The binder covers a surface of tRNA 5-hydroxyuridine methyltransferase formed by two stretches of the enzyme's chain. An early run of helices and loops offers leucines, histidines and charged side chains, while a later one is largely polar.

Target sequence: MELIPAAVEAFSEKYTSPESGVLYNLNRETHLKVELPHMLSGHVQGQFLRMISYMIRPRRILELGTFTGYSAICLAAGLTDDGVLHTADVNEELETLCRQYFEEAGYSDKIKMHIGKATDIIAQLDEEFDLIFIDADKAGYVHYYDQVWEKLKPGGFILADNVLYHGQVVLPESEQGSQAKAMIRFCEKVLADDRAEQVLLTIRDGVLMIRKK

The starting design is a 92-residue helical minibinder: SEEEYKAEEDVRILRMEYDFFVDFYKKGGIFDEKELKLLYEKFQKVFERFYKRVENSSSLGEKYRKRLEEINEEFEEIFEEILEELRRKERQ

Structure prediction before any mutation:
């Protein structure tokens, strides 16, 4: 299910700042050479992440779900001078590609890529984060939210991607798959959490923006 | 069932891959036959993997195979249209 008409989507792309050369090249290489390129954040969502990063000026960012590194590069744009972004993924097959583009973008020293289970990597990191981006396996969202909460600064933000899951979250329950049901449970979990305030944004496949009180 | 949910997810993913391919083409992303063939090979690998997974299940109905086949047929049609367009441009 598309959330907005194609013509409206094209209008937003036309009036959104273009990708940098590095992001354009990474976008093309993802399309041409990587399986399941639909997972790429892409132009408009990438610029949204970049703007959020500029607004927050984070010193520490955690990303769960690296894929080809596109969103990591976008999120890194607003890092402070001494800022670091940690990105984690189980899939080592894309590590070389990610590191290549991190270097081309000038982020070799600022983006730290970790290969392994998200839960293990979160446990190993002795840092307090200003911004956390959750874009990994959907069944894990509730667990990741709970695990990272103690590592998120008061006033810090979590962005959780794909919370509308292709629009399936509004279908009858009998038509919802396990991924859509997981996103509904996650959204309900956050809504019931008195420590959080949040807004669900209908950007691409939905982003739940959560602030730690 | 778990098998039905997984088959439904495979169909959705293949449809998203098709839509993403079509969008990439419409935005002028495919420069030549070499790139088109890379995209073709990638799509076919995903289709074949999902098709075999559904085919190997004794509990899944014929409908999931047909849905995957329909998406692949759409892909084959647009692939041939794009290939013909690229070859026509080369001759001019």

Nothing here has been measured in a lab; every structure and outcome is computed.

According to the prediction, the first pair of replacements, E17A and L39H, makes the binder far worse at holding the target. The binder's E17 lies against target L36, P37 and H38, hydrogen bonding to the histidine's backbone and side chain, while its L39 touches target L32. Alanine cannot keep those bonds, and histidine is a more polar partner for leucine. The variant has no reliable placement, and either change could be responsible.

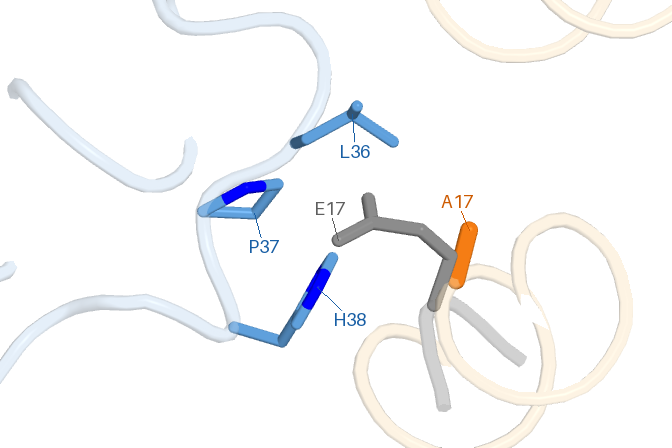
E17A beside target L36, P37 and H38, with the old side chain gray, the new one orange and target residues blue. In every panel, a dashed line is a polar contact in that particular model; the text follows the consensus of the predictions, so the two can differ.

Introducing R12M into the starting binder increases its predicted affinity. On the first helix, arginine touches target Q168, whereas methionine settles against target Y165 and H166. A flexible, uncharged side chain plausibly suits these rings better. This design becomes the running best.

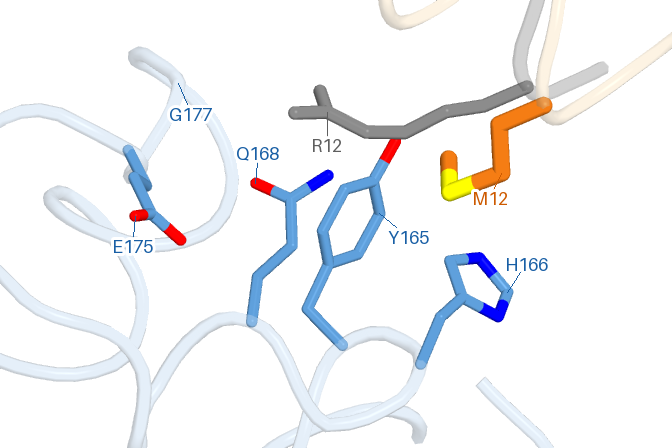
R12M with target Y165, H166 and Q168.

As a result of F31E, predicted affinity is neither clearly gained nor lost. In the loop between the binder's helices, phenylalanine rests on target R28. Glutamate keeps that contact and adds a salt bridge, perhaps only repaying the loss of the ring. F31 stays.

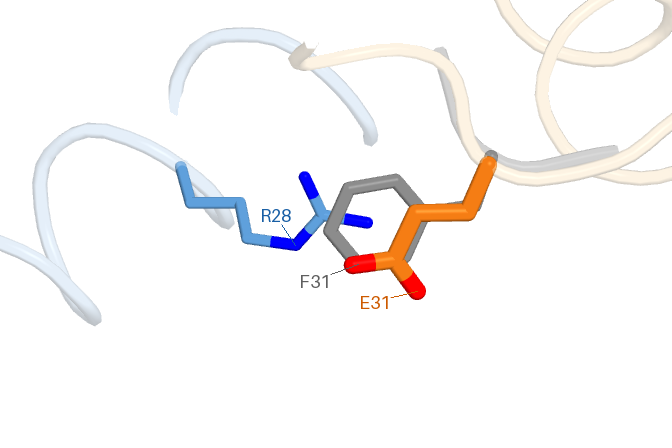
F31E next to target R28.

Next comes E9D, and the result is a tighter predicted binder than the running best. Glutamate at this first-helix position hydrogen bonds to target Y165. The shorter aspartate instead nestles against target G177, S178 and Q179, bonding to the backbone of S178 and Q179 and to the serine side chain. It appears to cap the start of a target helix, where exposed backbone NH groups welcome a negative charge. D9 is carried forward.

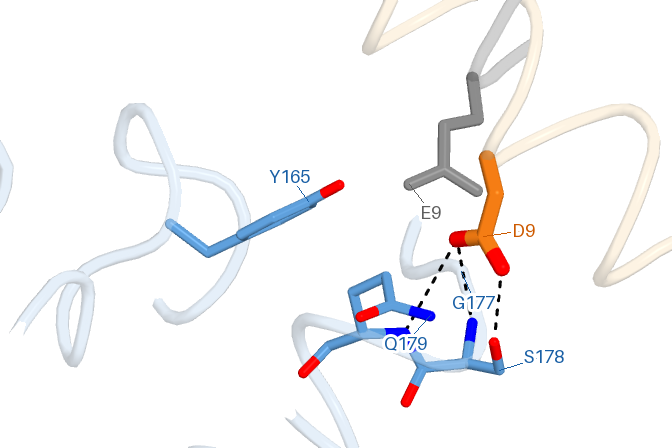
E9D among target Y165, G177, S178 and Q179.

With I13E and K45R, modelled binding comes out weaker than for the running best. Binder position 13 only grazes the target before and after, and R45, on the second helix, gains a salt bridge to target E35. However, the binder's E17 loses its hydrogen bonds to target H38. A new negative charge one helical turn away may displace it, though neither replacement is tested alone. Both are dropped.

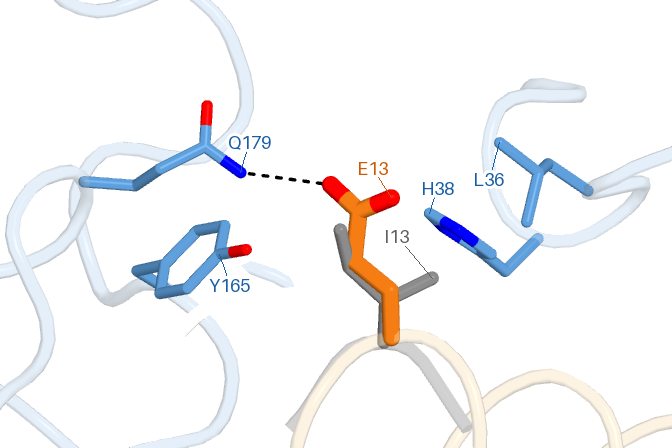
I13E near target L36, H38, Y165 and Q179.

Together, D19S and F24H are expected to leave the binder holding the target far less tightly. Both sit on the first helix, where D19 hydrogen bonds to target H166 and F24 leans on target H31 and L32. Shortening one and making the other more polar could each cost contact, but the variant cannot be placed with confidence, so the cause stays open.

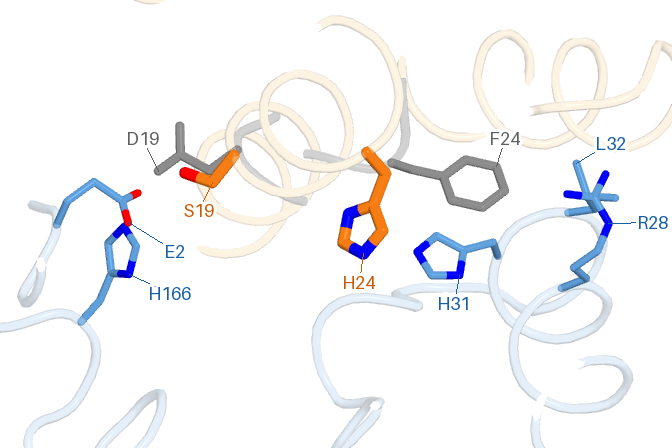
F24H and D19S laid onto the earlier design's pose, with target R28, H31, L32 and H166.

The prediction has K42V making the binder worse at holding the target. From the second helix, lysine reaches across target L32 and K33 to hydrogen bond with the backbone of target H31 and V34. Valine retains only the K33 contact. The cost could lie in the lost reach or in valine's branched shape, which fits helices poorly.

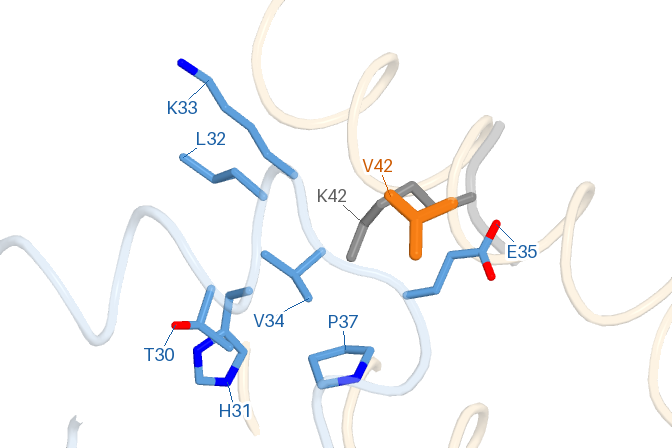
K42V alongside target H31, L32, K33 and V34.

Introducing Y5N and E8K raises the computed affinity. Near the start of the first helix, Y5 rests on target S178 and K181, whereas N5 touches target G177 and S178 and hydrogen bonds to K181. The binder's K8 keeps glutamate's contacts with target E175 and G177 and adds hydrogen bonds to the backbone of target S174 and Q176. Reversing the charge beside E175 may help too, despite the target's positive K181 nearby. The pair shares the credit and joins the running best.

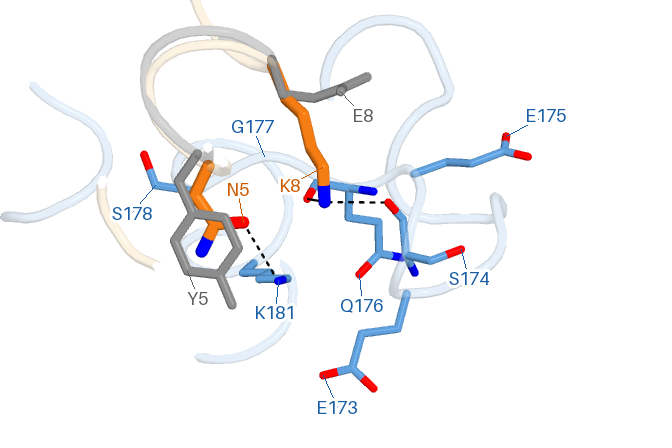
E8K and Y5N with target S174 through S178 and K181.

With K42A in place, affinity is predicted to be about unchanged. Alanine gives up all of lysine's steady contacts, so these seem dispensable, at least in this design. That hints that valine's earlier penalty came from its shape, since alanine sits comfortably in helices, although the binder has also changed in between. K42 is retained.

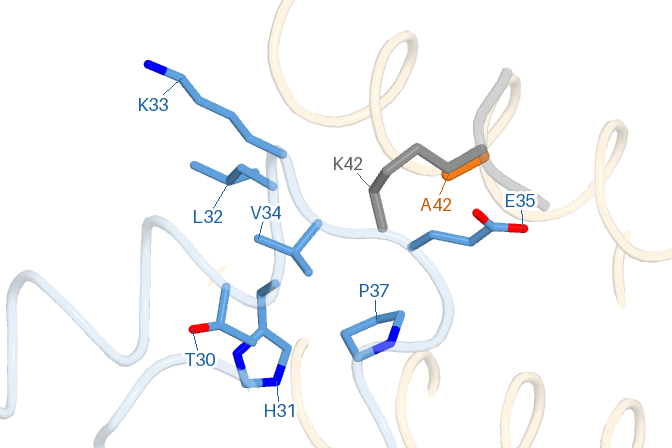
K42A alongside target H31, L32, K33 and V34.

The next design carries F20Y and is a looser predicted binder than the running best. This first-helix phenylalanine sits among target H31, P37, H38 and L40. Tyrosine gains a hydrogen bond to the P37 backbone but loses touch with L40, suggesting that accommodating the hydroxyl costs more than the bond returns.

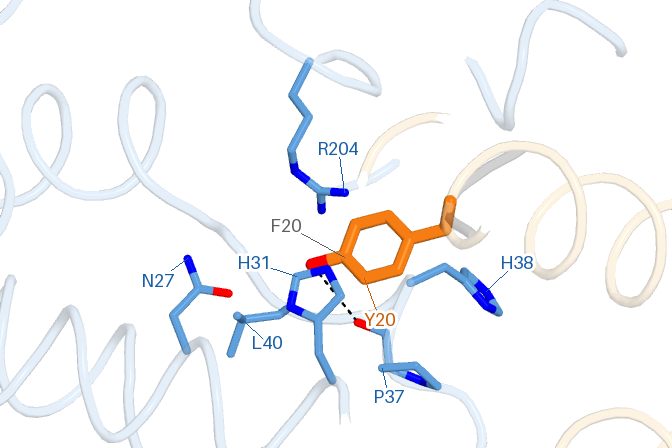
F20Y among target H31, P37, H38 and L40.

With E17H, computed binding comes out weaker than for the running best. Histidine touches only target P37, giving up glutamate's contact with target L36 and its hydrogen bonds to target H38. This single replacement supports the idea that the carboxylate anchors the binder here.

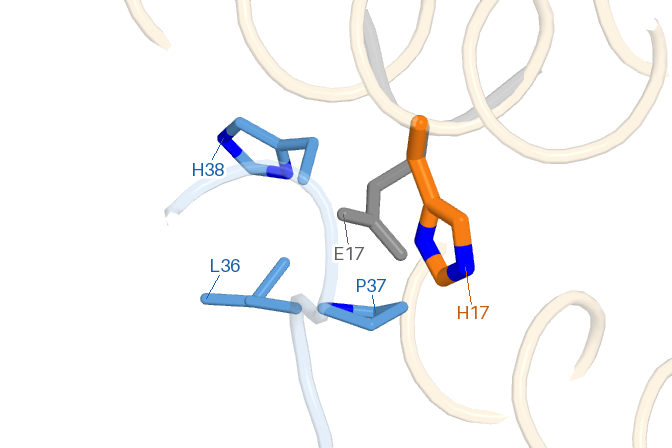
E17H beside target L36, P37 and H38.

N5I is expected to leave the binder gripping the target far less tightly. Isoleucine still touches target S178 but loses asparagine's contact with target G177 and its bond to target K181. The binder's K8 also lets go of target Q176 and G177, so the branched, nonpolar side chain seems to unsettle its neighbor as well.

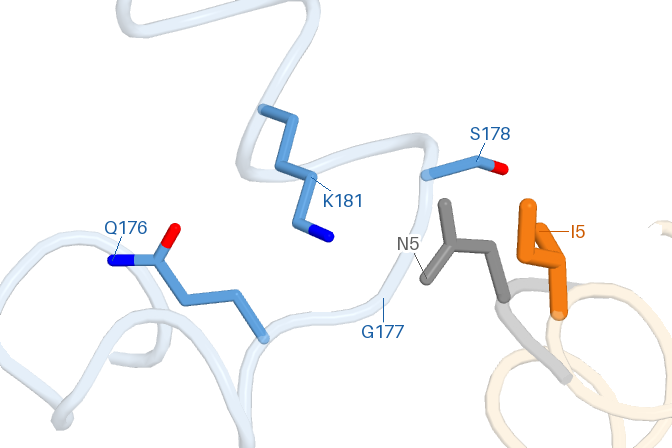
N5I with target Q176, G177, S178 and K181.

According to the prediction, E35Y makes the binder much worse at holding the target. The binder's E35, on the second helix, forms a salt bridge with target R28 and touches target L32. Tyrosine keeps only the leucine contact. The lost charge pairing is a likely cause, and a new salt bridge elsewhere, from binder R67 to target E175, does not make up the difference.

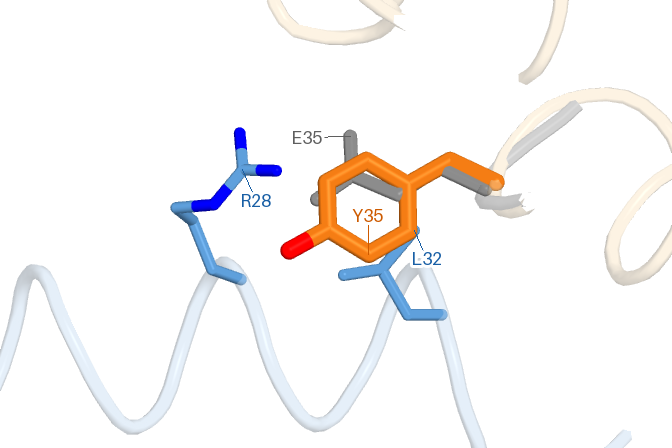
The binder's E35Y with target R28 and L32.

Introducing F20W sharply decreases predicted affinity. Tryptophan keeps phenylalanine's contacts with target H31 and H38 but loses those with target P37 and L40. As with tyrosine, the larger side chain probably cannot seat itself as deeply.

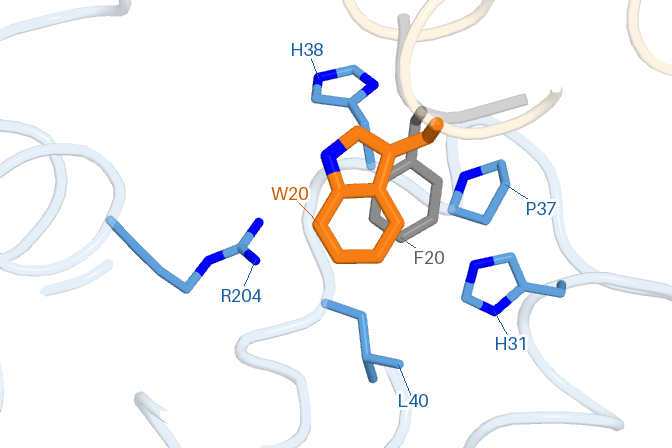
F20W among target H31, P37, H38 and L40.

As a result of K8Y, a great deal of predicted affinity is lost. Tyrosine lacks the flexible, charged tip that lysine offers to the backbone of target S174 and Q176. That may explain the drop, but no trustworthy bound arrangement emerges to show what the ring does.

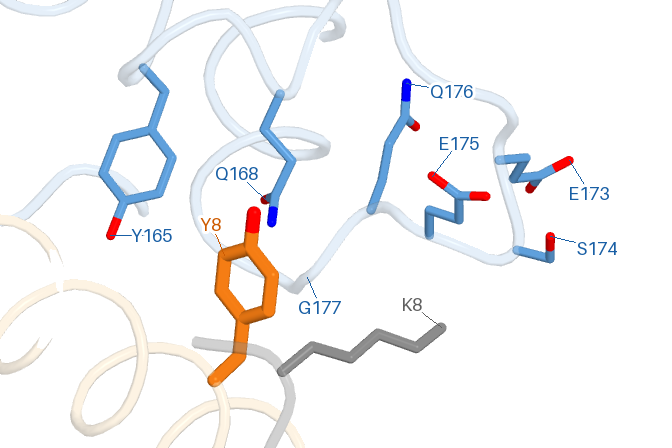
K8Y laid onto the earlier design's pose, near target S174, E175, Q176 and G177.

The best design overall carries Y5N, E8K, E9D and R12M. Its interface is confidently modelled, and it is predicted to bind far better than the start.

Final sequence: SEEENKAKDDVMILRMEYDFFVDFYKKGGIFDEKELKLLYEKFQKVFERFYKRVENSSSLGEKYRKRLEEINEEFEEIFEEILEELRRKERQ

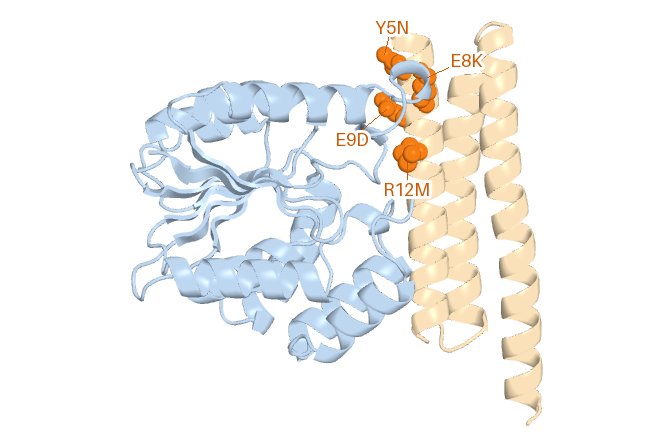
The whole final complex, with the target pale blue, the binder pale orange and the side chains that differ from the start as orange spheres.

Against the target's polar stretch from S174 to K181, the predictions favor hydrogen-bonding side chains of suitable length: asparagine at binder position 5, lysine at 8 and aspartate at 9. Beside target Y165 and H166, they prefer methionine to arginine at binder position 12. Across the rest of the surface, they favor a binder with glutamate at 17 to bond with target H38, phenylalanine at 20 to reach target P37 and L40, and glutamate at 35 to pair with target R28.

Binder positions 31 and 42 look more forgiving, accepting glutamate and alanine respectively. The predictions advise against isoleucine at binder position 5, tyrosine at 8 or 35, histidine at 17, larger rings at 20 and valine at 42. They also suggest caution with any new hydrogen bond or salt bridge that comes at the expense of an existing fit.